Client: The target is a YolD-like family protein from Virgibacillus.

Target sequence: MQDRGTIKWTASTMMMPEQTAMLKKYFAETEHKEKPILDEQQLADINMKLQCALHNDLTVKVKHFKNHDYYHVKGKLKMINSKRCTLQLNDADHTEIAFENLLDVTVL

Starting binder: DDHDAIEELKEEAEEAMELIKELMEELKNGGPSPEERARIRQKLMMLMMIYQLLIDLLMIKLEKAEKEKEKKDD

Co-folded model of the target and the binder:
């Protein structure tokens, strides 16, 4: 019987927290001596807005770069592809946007 | 449907973690240049964000599925 308060996603759940802790330790040990290129602060801001929208079940408006122009699309976050580093929204076109091409996220 | 989405989210989260492990191994080997180490670090930050978002999506779907099961049991 699994307790929702201590949600146990079998072996996968135990692996995720342990590996996350290992990664956090690595960053603490190496320190942030090299400045990340261009997107670090933008990614942090976007991450915070995406997490806020997810936790509150809110729609986001995403501004992104495509084909030398800026586009907007509205939807809720549906899926993420890890190899391509893309997010997919639940809009009518199932728009897929690379994280590197995100310009802004607004919680609606 | 939610069961298919839950399985897909699990697979993507596992893939994200495997990619993170690969990049951490590259950093442990010292990486040949400061530019390469910076690229790997930026990719790691992005993958950590991706992993967190995948876990959030997965937990939302699992909680929704549990609520639907509770309604059927009532």
């Amino acid at each position: 019987m699994q307790d929702r308060g201590t949600i146990k996603w079998t072996a996968s759940t135990m692996m995720m927290p342990e590996q996350t802790a290992m990664l956090k330790k690595y960053f603490a040990e190496t320190e942030h001596k090299e400045k990340p290129i261009l997107d670090e602060q933008q990614l942090a801001d976007i991450n915070m807005k995406l997490q806020c929208a997810l936790h509150n079940d809110l729609t986001v408006k995403v501004k992104h770069f495509k084909n030398h122009d800026y586009y907007h699309v509205k939807g809720k976050l549906k899926m993420i592809n890890s190899k391509r580093c893309t997010l997919q929204l639940n809009d009518a076109d199932h728009t897929e946007i690379a994280f590197e091409n995100l310009l802004d996220v607004t919680v609606l | 449907d939610d069961h298919d989405a839950i399985e897909e989210l699990k697979e993507e989260a596992e893939e994200a973690m495997e990619l993170i492990k690969e990049l951490m191994e590259e950093l442990k080997n010292g990486g040949p240049s400061p530019e390469e180490r910076a690229r790997i670090r930026q990719k790691l930050m992005m993958l950590m964000m991706i992993y967190q978002l995948l876990i959030d999506l997965l937990m939302i779907k699992l909680e929704k599925a549990e609520k639907e099961k509770e309604k059927k049991d009532d």

Consultant: All structures and binding effects discussed here are predicted by computation, not measured.

Client: The first step changes the binder with L44->V and L57->N. L44 has no steady target contact, while L57 rests against target L54 and L77. What happens?

Consultant: Predicted affinity decreases sharply, and no reliable pose emerges. A polar amide probably suits those target leucines poorly, though the two changes are not tested separately. The starting design remains the parent, the best so far, on which the next step builds.

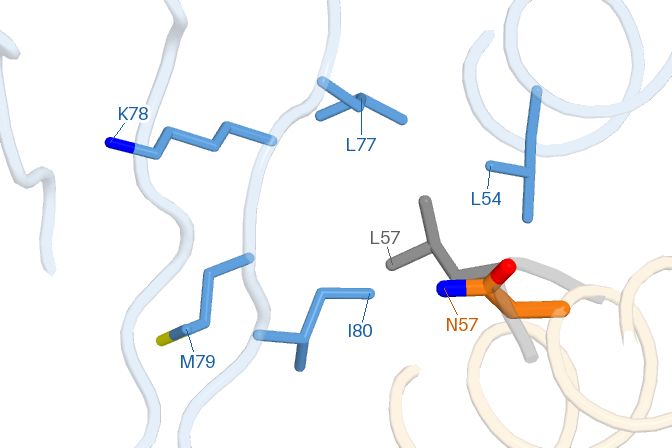
L57->N near target L54 and L77, with the old side chain gray, the new one orange and target residues blue. These views use one predicted model apiece and draw its polar contacts as dashes; the discussion ignores those that don't recur across predictions.

Client: What about Y51->N with L58->K? Neither original residue makes steady contact with the target.

Consultant: The calculation strongly disfavors the pair. Neither new residue engages either, but the binder shifts, losing contacts with target M79 and a backbone hydrogen bond to target S82. The original residues may support the binder's own shape.

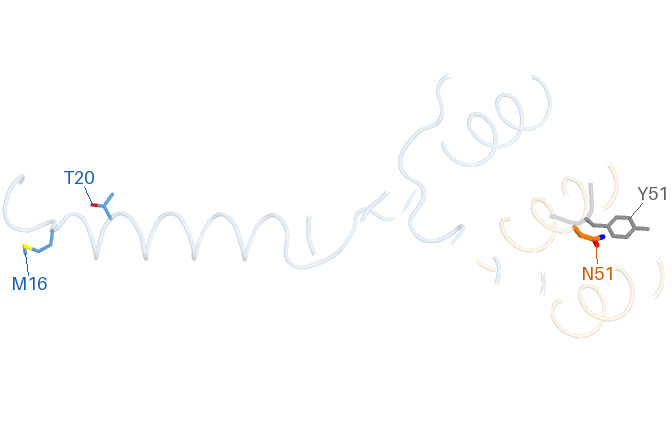
Y51->N, shown with target M16 and T20.

Client: Next come I50->A and L57->M. I50 touches target I80, C85 and F99, and L57 meets target L54 and L77.

Consultant: Computed binding goes up, and this becomes the parent. A50 keeps only F99, while M57 retains both leucines and adds target K78 and M79. Binder Q52 also gains a hydrogen bond to target N47. A smaller residue may let the helix settle while flexible methionine reaches farther, but neither change can take sole credit.

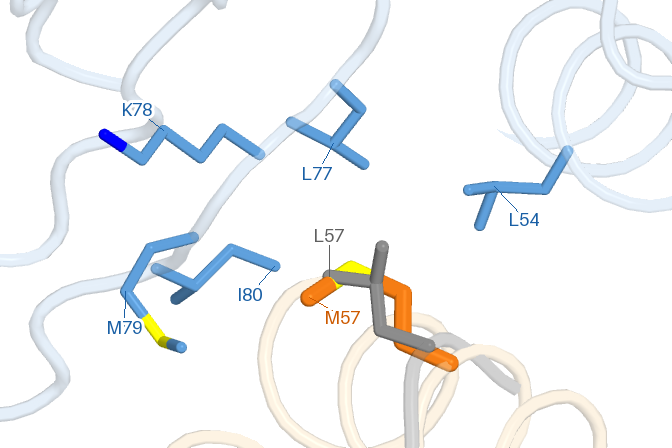
L57->M beside target L54, L77, K78 and M79.

Client: How does L53->N fare? That leucine sits among target L50, Q51, L77, I80 and F99.

Consultant: It is predicted to impair binding severely, leaving no dependable pose. This patch is mostly hydrophobic, and burying an amide there probably costs hydrogen bonds to water without replacing them.

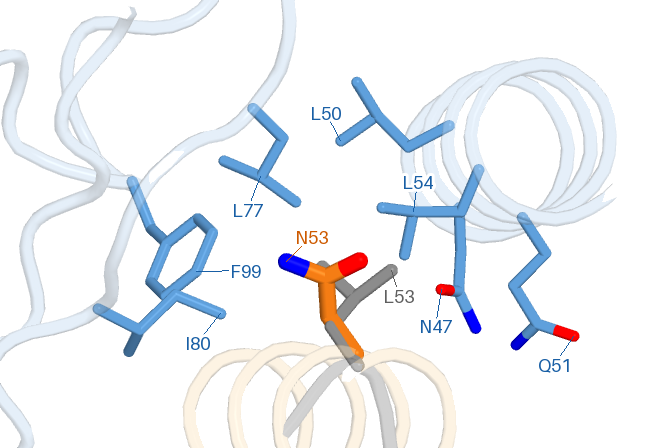
L53->N overlaid on the parent's pose, among target L50, L77, I80 and F99.

Client: In the binder's first helix, E8 touches target M79, while E12 touches target N81 and hydrogen-bonds with S82. What do E8->P and E12->D do?

Consultant: Computed binding goes down steeply. P8 loses M79, and D12 only grazes target I80 and S82. Salt bridges appear elsewhere but do not compensate. Proline may distort the helix, and aspartate may be too short to preserve the hydrogen bonds.

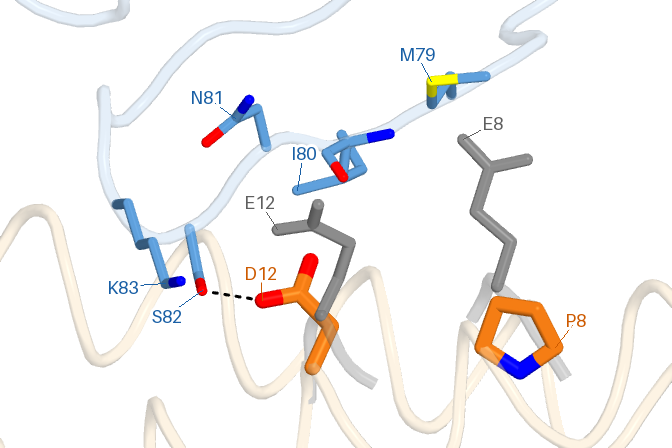
E8->P and E12->D beside target M79, N81 and S82.

Client: And L47->Q, where the leucine just brushes target S82 and C85?

Consultant: Predicted affinity is about the same, so the parent stays. Q47 forms a hydrogen bond to the backbone of S82, which may only repay the cost of taking the amide out of water.

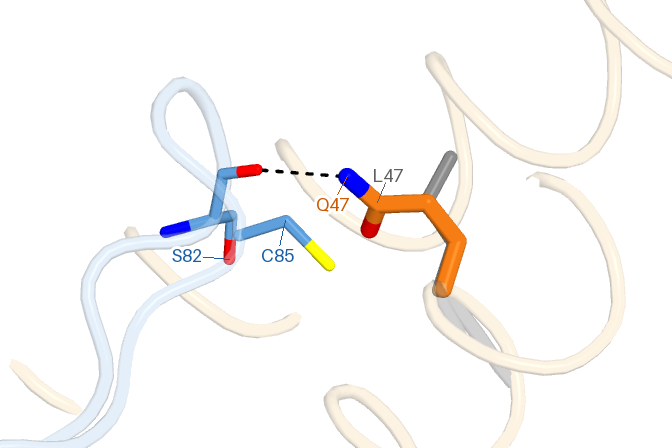
L47->Q near target S82 and C85.

Client: The next step pairs E15->D with A50->N. E15 lies against target S82, and A50 against target F99.

Consultant: This is heavily disfavored by the calculation, and the binder cannot be placed with confidence. Asparagine may be too polar beside F99. Size alone is a weaker explanation, since isoleucine fits there in the starting design. The shorter D15 could also contribute.

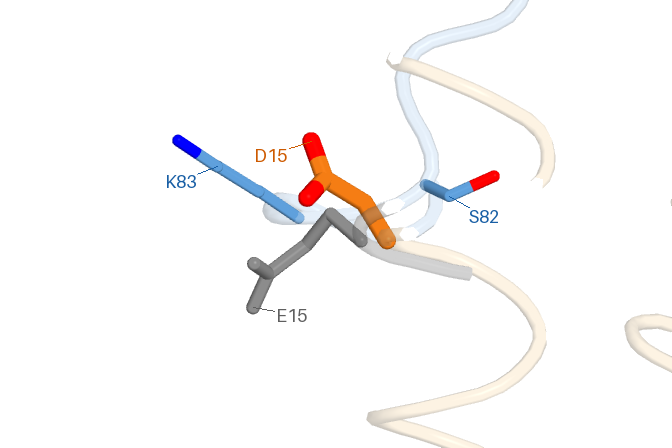
E15->D near target S82 and K83.

Client: What of P32->L, in a binder loop with no steady target contact?

Consultant: Computed binding holds about level, and the change is not kept. L32 does not engage the target either. Some contacts rearrange elsewhere, with no clear net benefit.

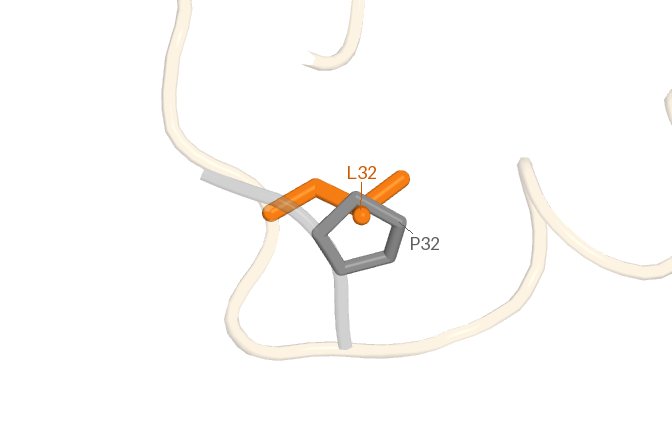
P32->L, with no target residue near enough to draw.

Client: Now M49->Q and L53->F. M49 touches target I46, N47 and F99, and L53 occupies the patch around target L50 and I80.

Consultant: Predicted affinity decreases greatly, with no convincing pose. Phenylalanine is hydrophobic, but its rigid ring may not fit, and glutamine gives up methionine's nonpolar packing. Either or both could be responsible.

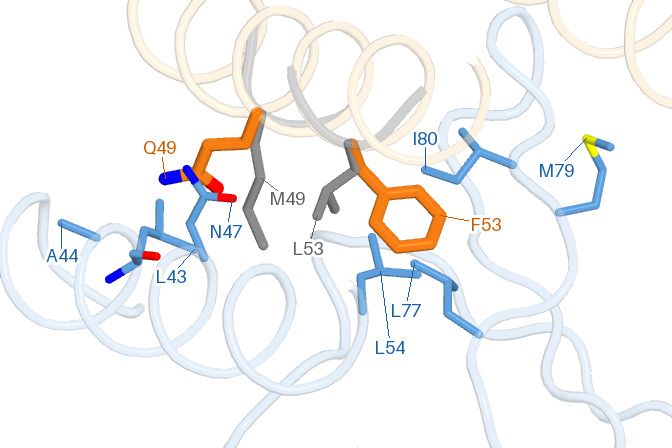
M49->Q and L53->F overlaid on the parent's pose, near target L43, N47, L77 and I80.

Client: How about Q52->H with L54->Q? Q52 hydrogen-bonds to target N47, and binder L54 leans on target I80.

Consultant: Together they are predicted to impair binding badly. H52 merely skims target Q51. Q54 makes hydrogen bonds to target I80 and S82, but the first helix loses its contacts with target M79 and a backbone bond to S82. The new bonds may come at the expense of a better arrangement.

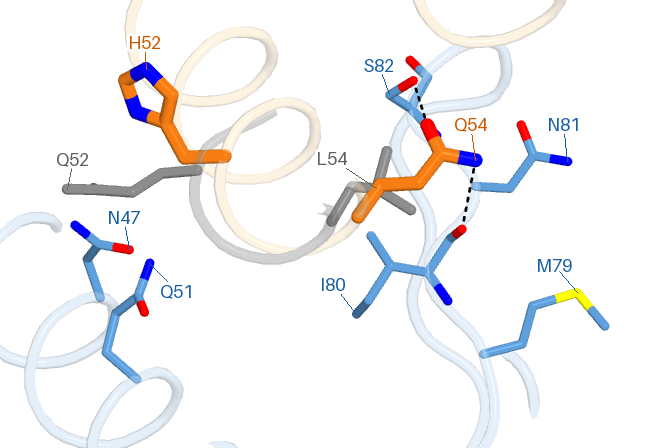
Q52->H and L54->Q with target N47, Q51, I80 and S82.

Client: Then Q42->R and L53->Q? Q42 lightly touches target I37 and L38, while L53 contacts the cluster that includes target L50, I80 and F99.

Consultant: The calculation disfavors this by a wide margin and gives no trustworthy pose. The result echoes asparagine at 53, suggesting again that an amide is unwelcome there, although R42 may share the blame.

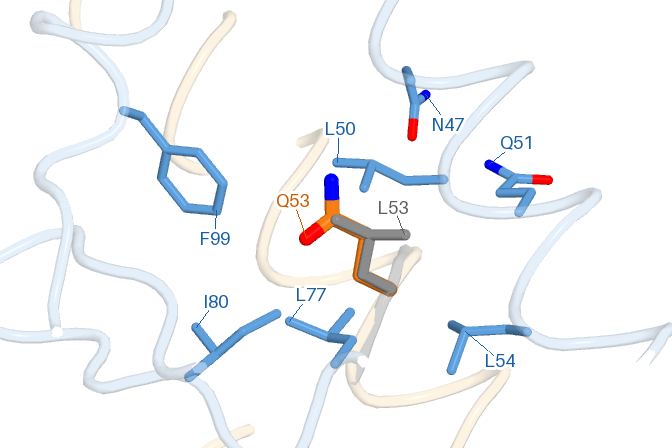
L53->Q overlaid on the parent's pose, among target L50, I80 and F99.

Client: Binder M46 lies against target F99 and E100. What does M46->F do?

Consultant: It leaves predicted affinity essentially unchanged and is not carried forward. The ring keeps both contacts and adds target L43 and C85, so there seems to be room, but touching more residues brings no evident gain.

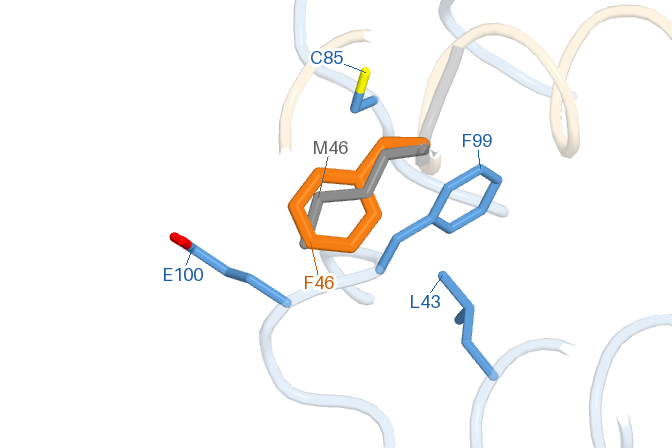
M46->F near target L43, C85, F99 and E100, with the parent overlaid on the new pose.

Client: What about E12->Q? The glutamate touches target N81 and hydrogen-bonds with S82 through both backbone and side chain.

Consultant: That is predicted to improve binding, and it gives the new parent. Q12 preserves those interactions and adds contact with target I80, as does binder M57. Glutamine has glutamate's reach without its charge, so it is probably easier to bury, and it can donate hydrogen bonds as well as accept them.

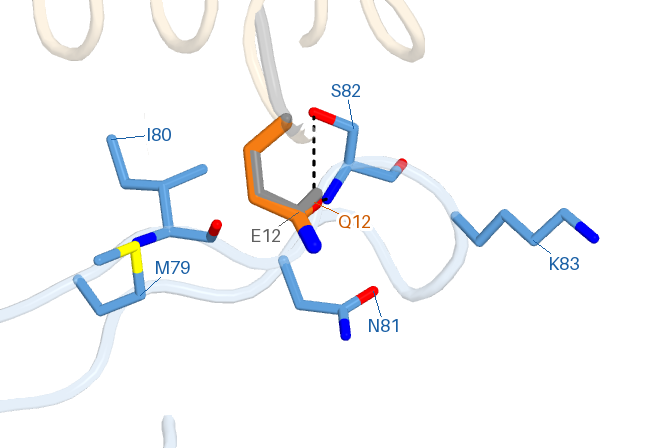
E12->Q beside target I80, N81 and S82.

Client: And M46->L, replacing the methionine on target F99 and E100?

Consultant: The calculation is about neutral, so methionine stays. L46 keeps both partners and adds target L43, while binder L53 loses target Q51 and L77. Position 46 appears to tolerate several hydrophobic shapes.

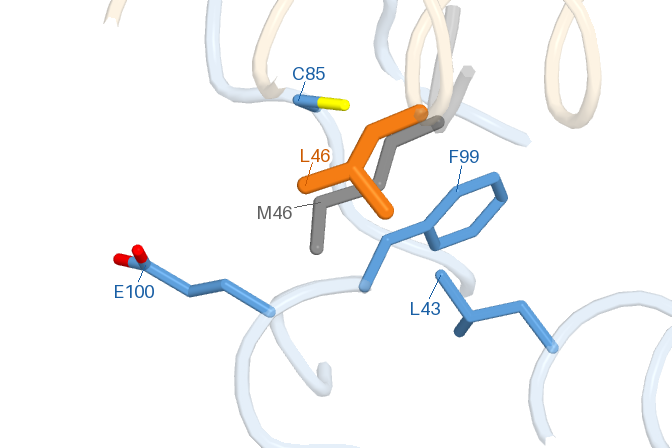
M46->L near target L43, F99 and E100.

Client: Next are L9->V and M45->E. L9 touches target M79, and M45 touches target E40.

Consultant: Computed binding hardly moves, and neither change is kept. V9 still reaches M79. E45 puts a negative charge near E40, which would ordinarily repel it, so the contacts do not explain the tolerance.

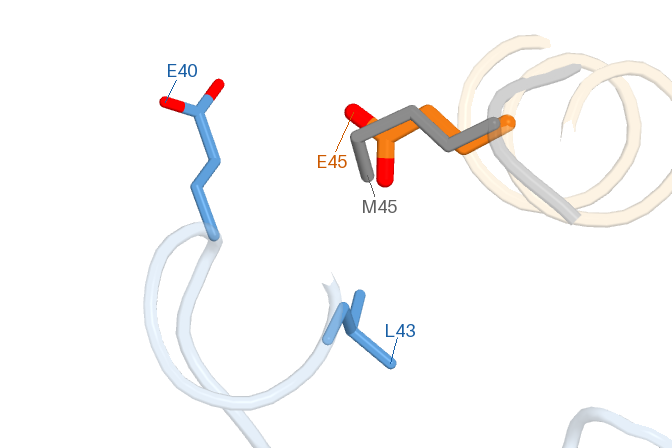
M45->E near target E40 and L43.

Client: What happens with L9->E and L54->I? These binder leucines rest on target M79 and I80, respectively.

Consultant: Predicted affinity decreases, so the parent stands. I54 still meets I80, but both E9 and its binder neighbor E8 lose M79. Since valine holds that contact, a charge at 9 is a plausible cause, though isoleucine's branching at 54 may matter too.

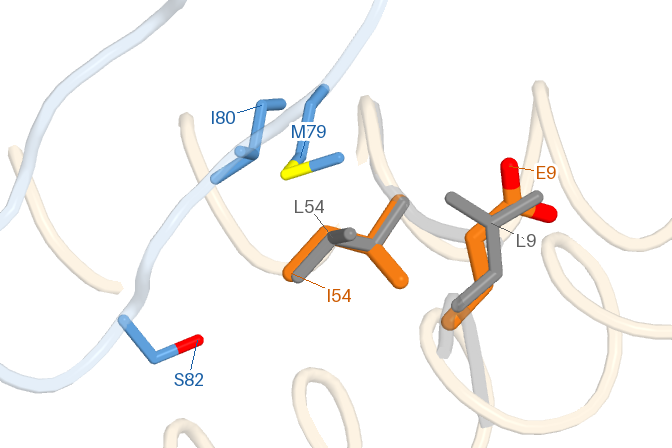
L9->E and L54->I near target M79, I80 and S82.

Client: Which design comes out best overall?

Consultant: The one carrying I50->A, L57->M and E12->Q. Its predicted binding is far better than the starting design's, and its interface is modelled with confidence.

Final binder: DDHDAIEELKEQAEEAMELIKELMEELKNGGPSPEERARIRQKLMMLMMAYQLLIDMLMIKLEKAEKEKEKKDD

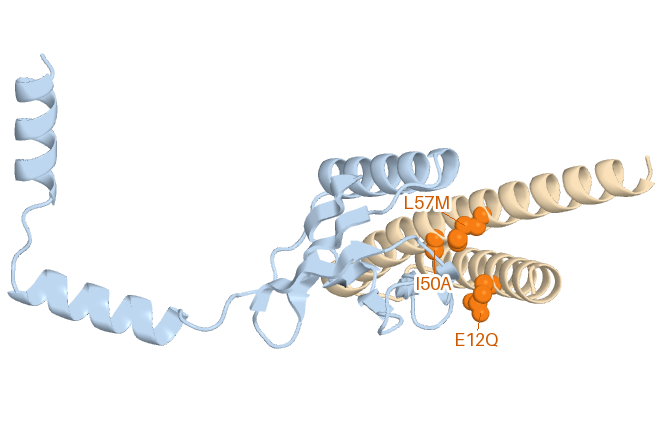
The final complex, with the target pale blue, the binder pale orange and the changed side chains Q12, A50 and M57 as orange spheres.

Client: So what does this target want from a binder?

Consultant: The predictions favor a hydrophobic face on the binder's second helix, centered on L53 against target L50, L77, I80 and F99. Around it, binder M49 covers target I46 and F99, and binder L54 meets target I80. Small A50 is favored in combination with long, flexible M57, while position 46 accepts methionine, leucine or phenylalanine.

Polar residues have specific places. On the binder's first helix, neutral Q12 is preferred for hydrogen bonding to target S82, with a nonpolar residue at 9 beside target M79. On the second, Q52 bonds to target N47 and Q51.

The predictions argue against asparagine at 53 and, less certainly because the changes come in pairs, against amides at 49, 50, 54 and 57, glutamine or phenylalanine at 53, proline at 8, glutamate at 9 and aspartate at 12 or 15. They also favor keeping binder Y51 and L58, even though neither steadily touches the target.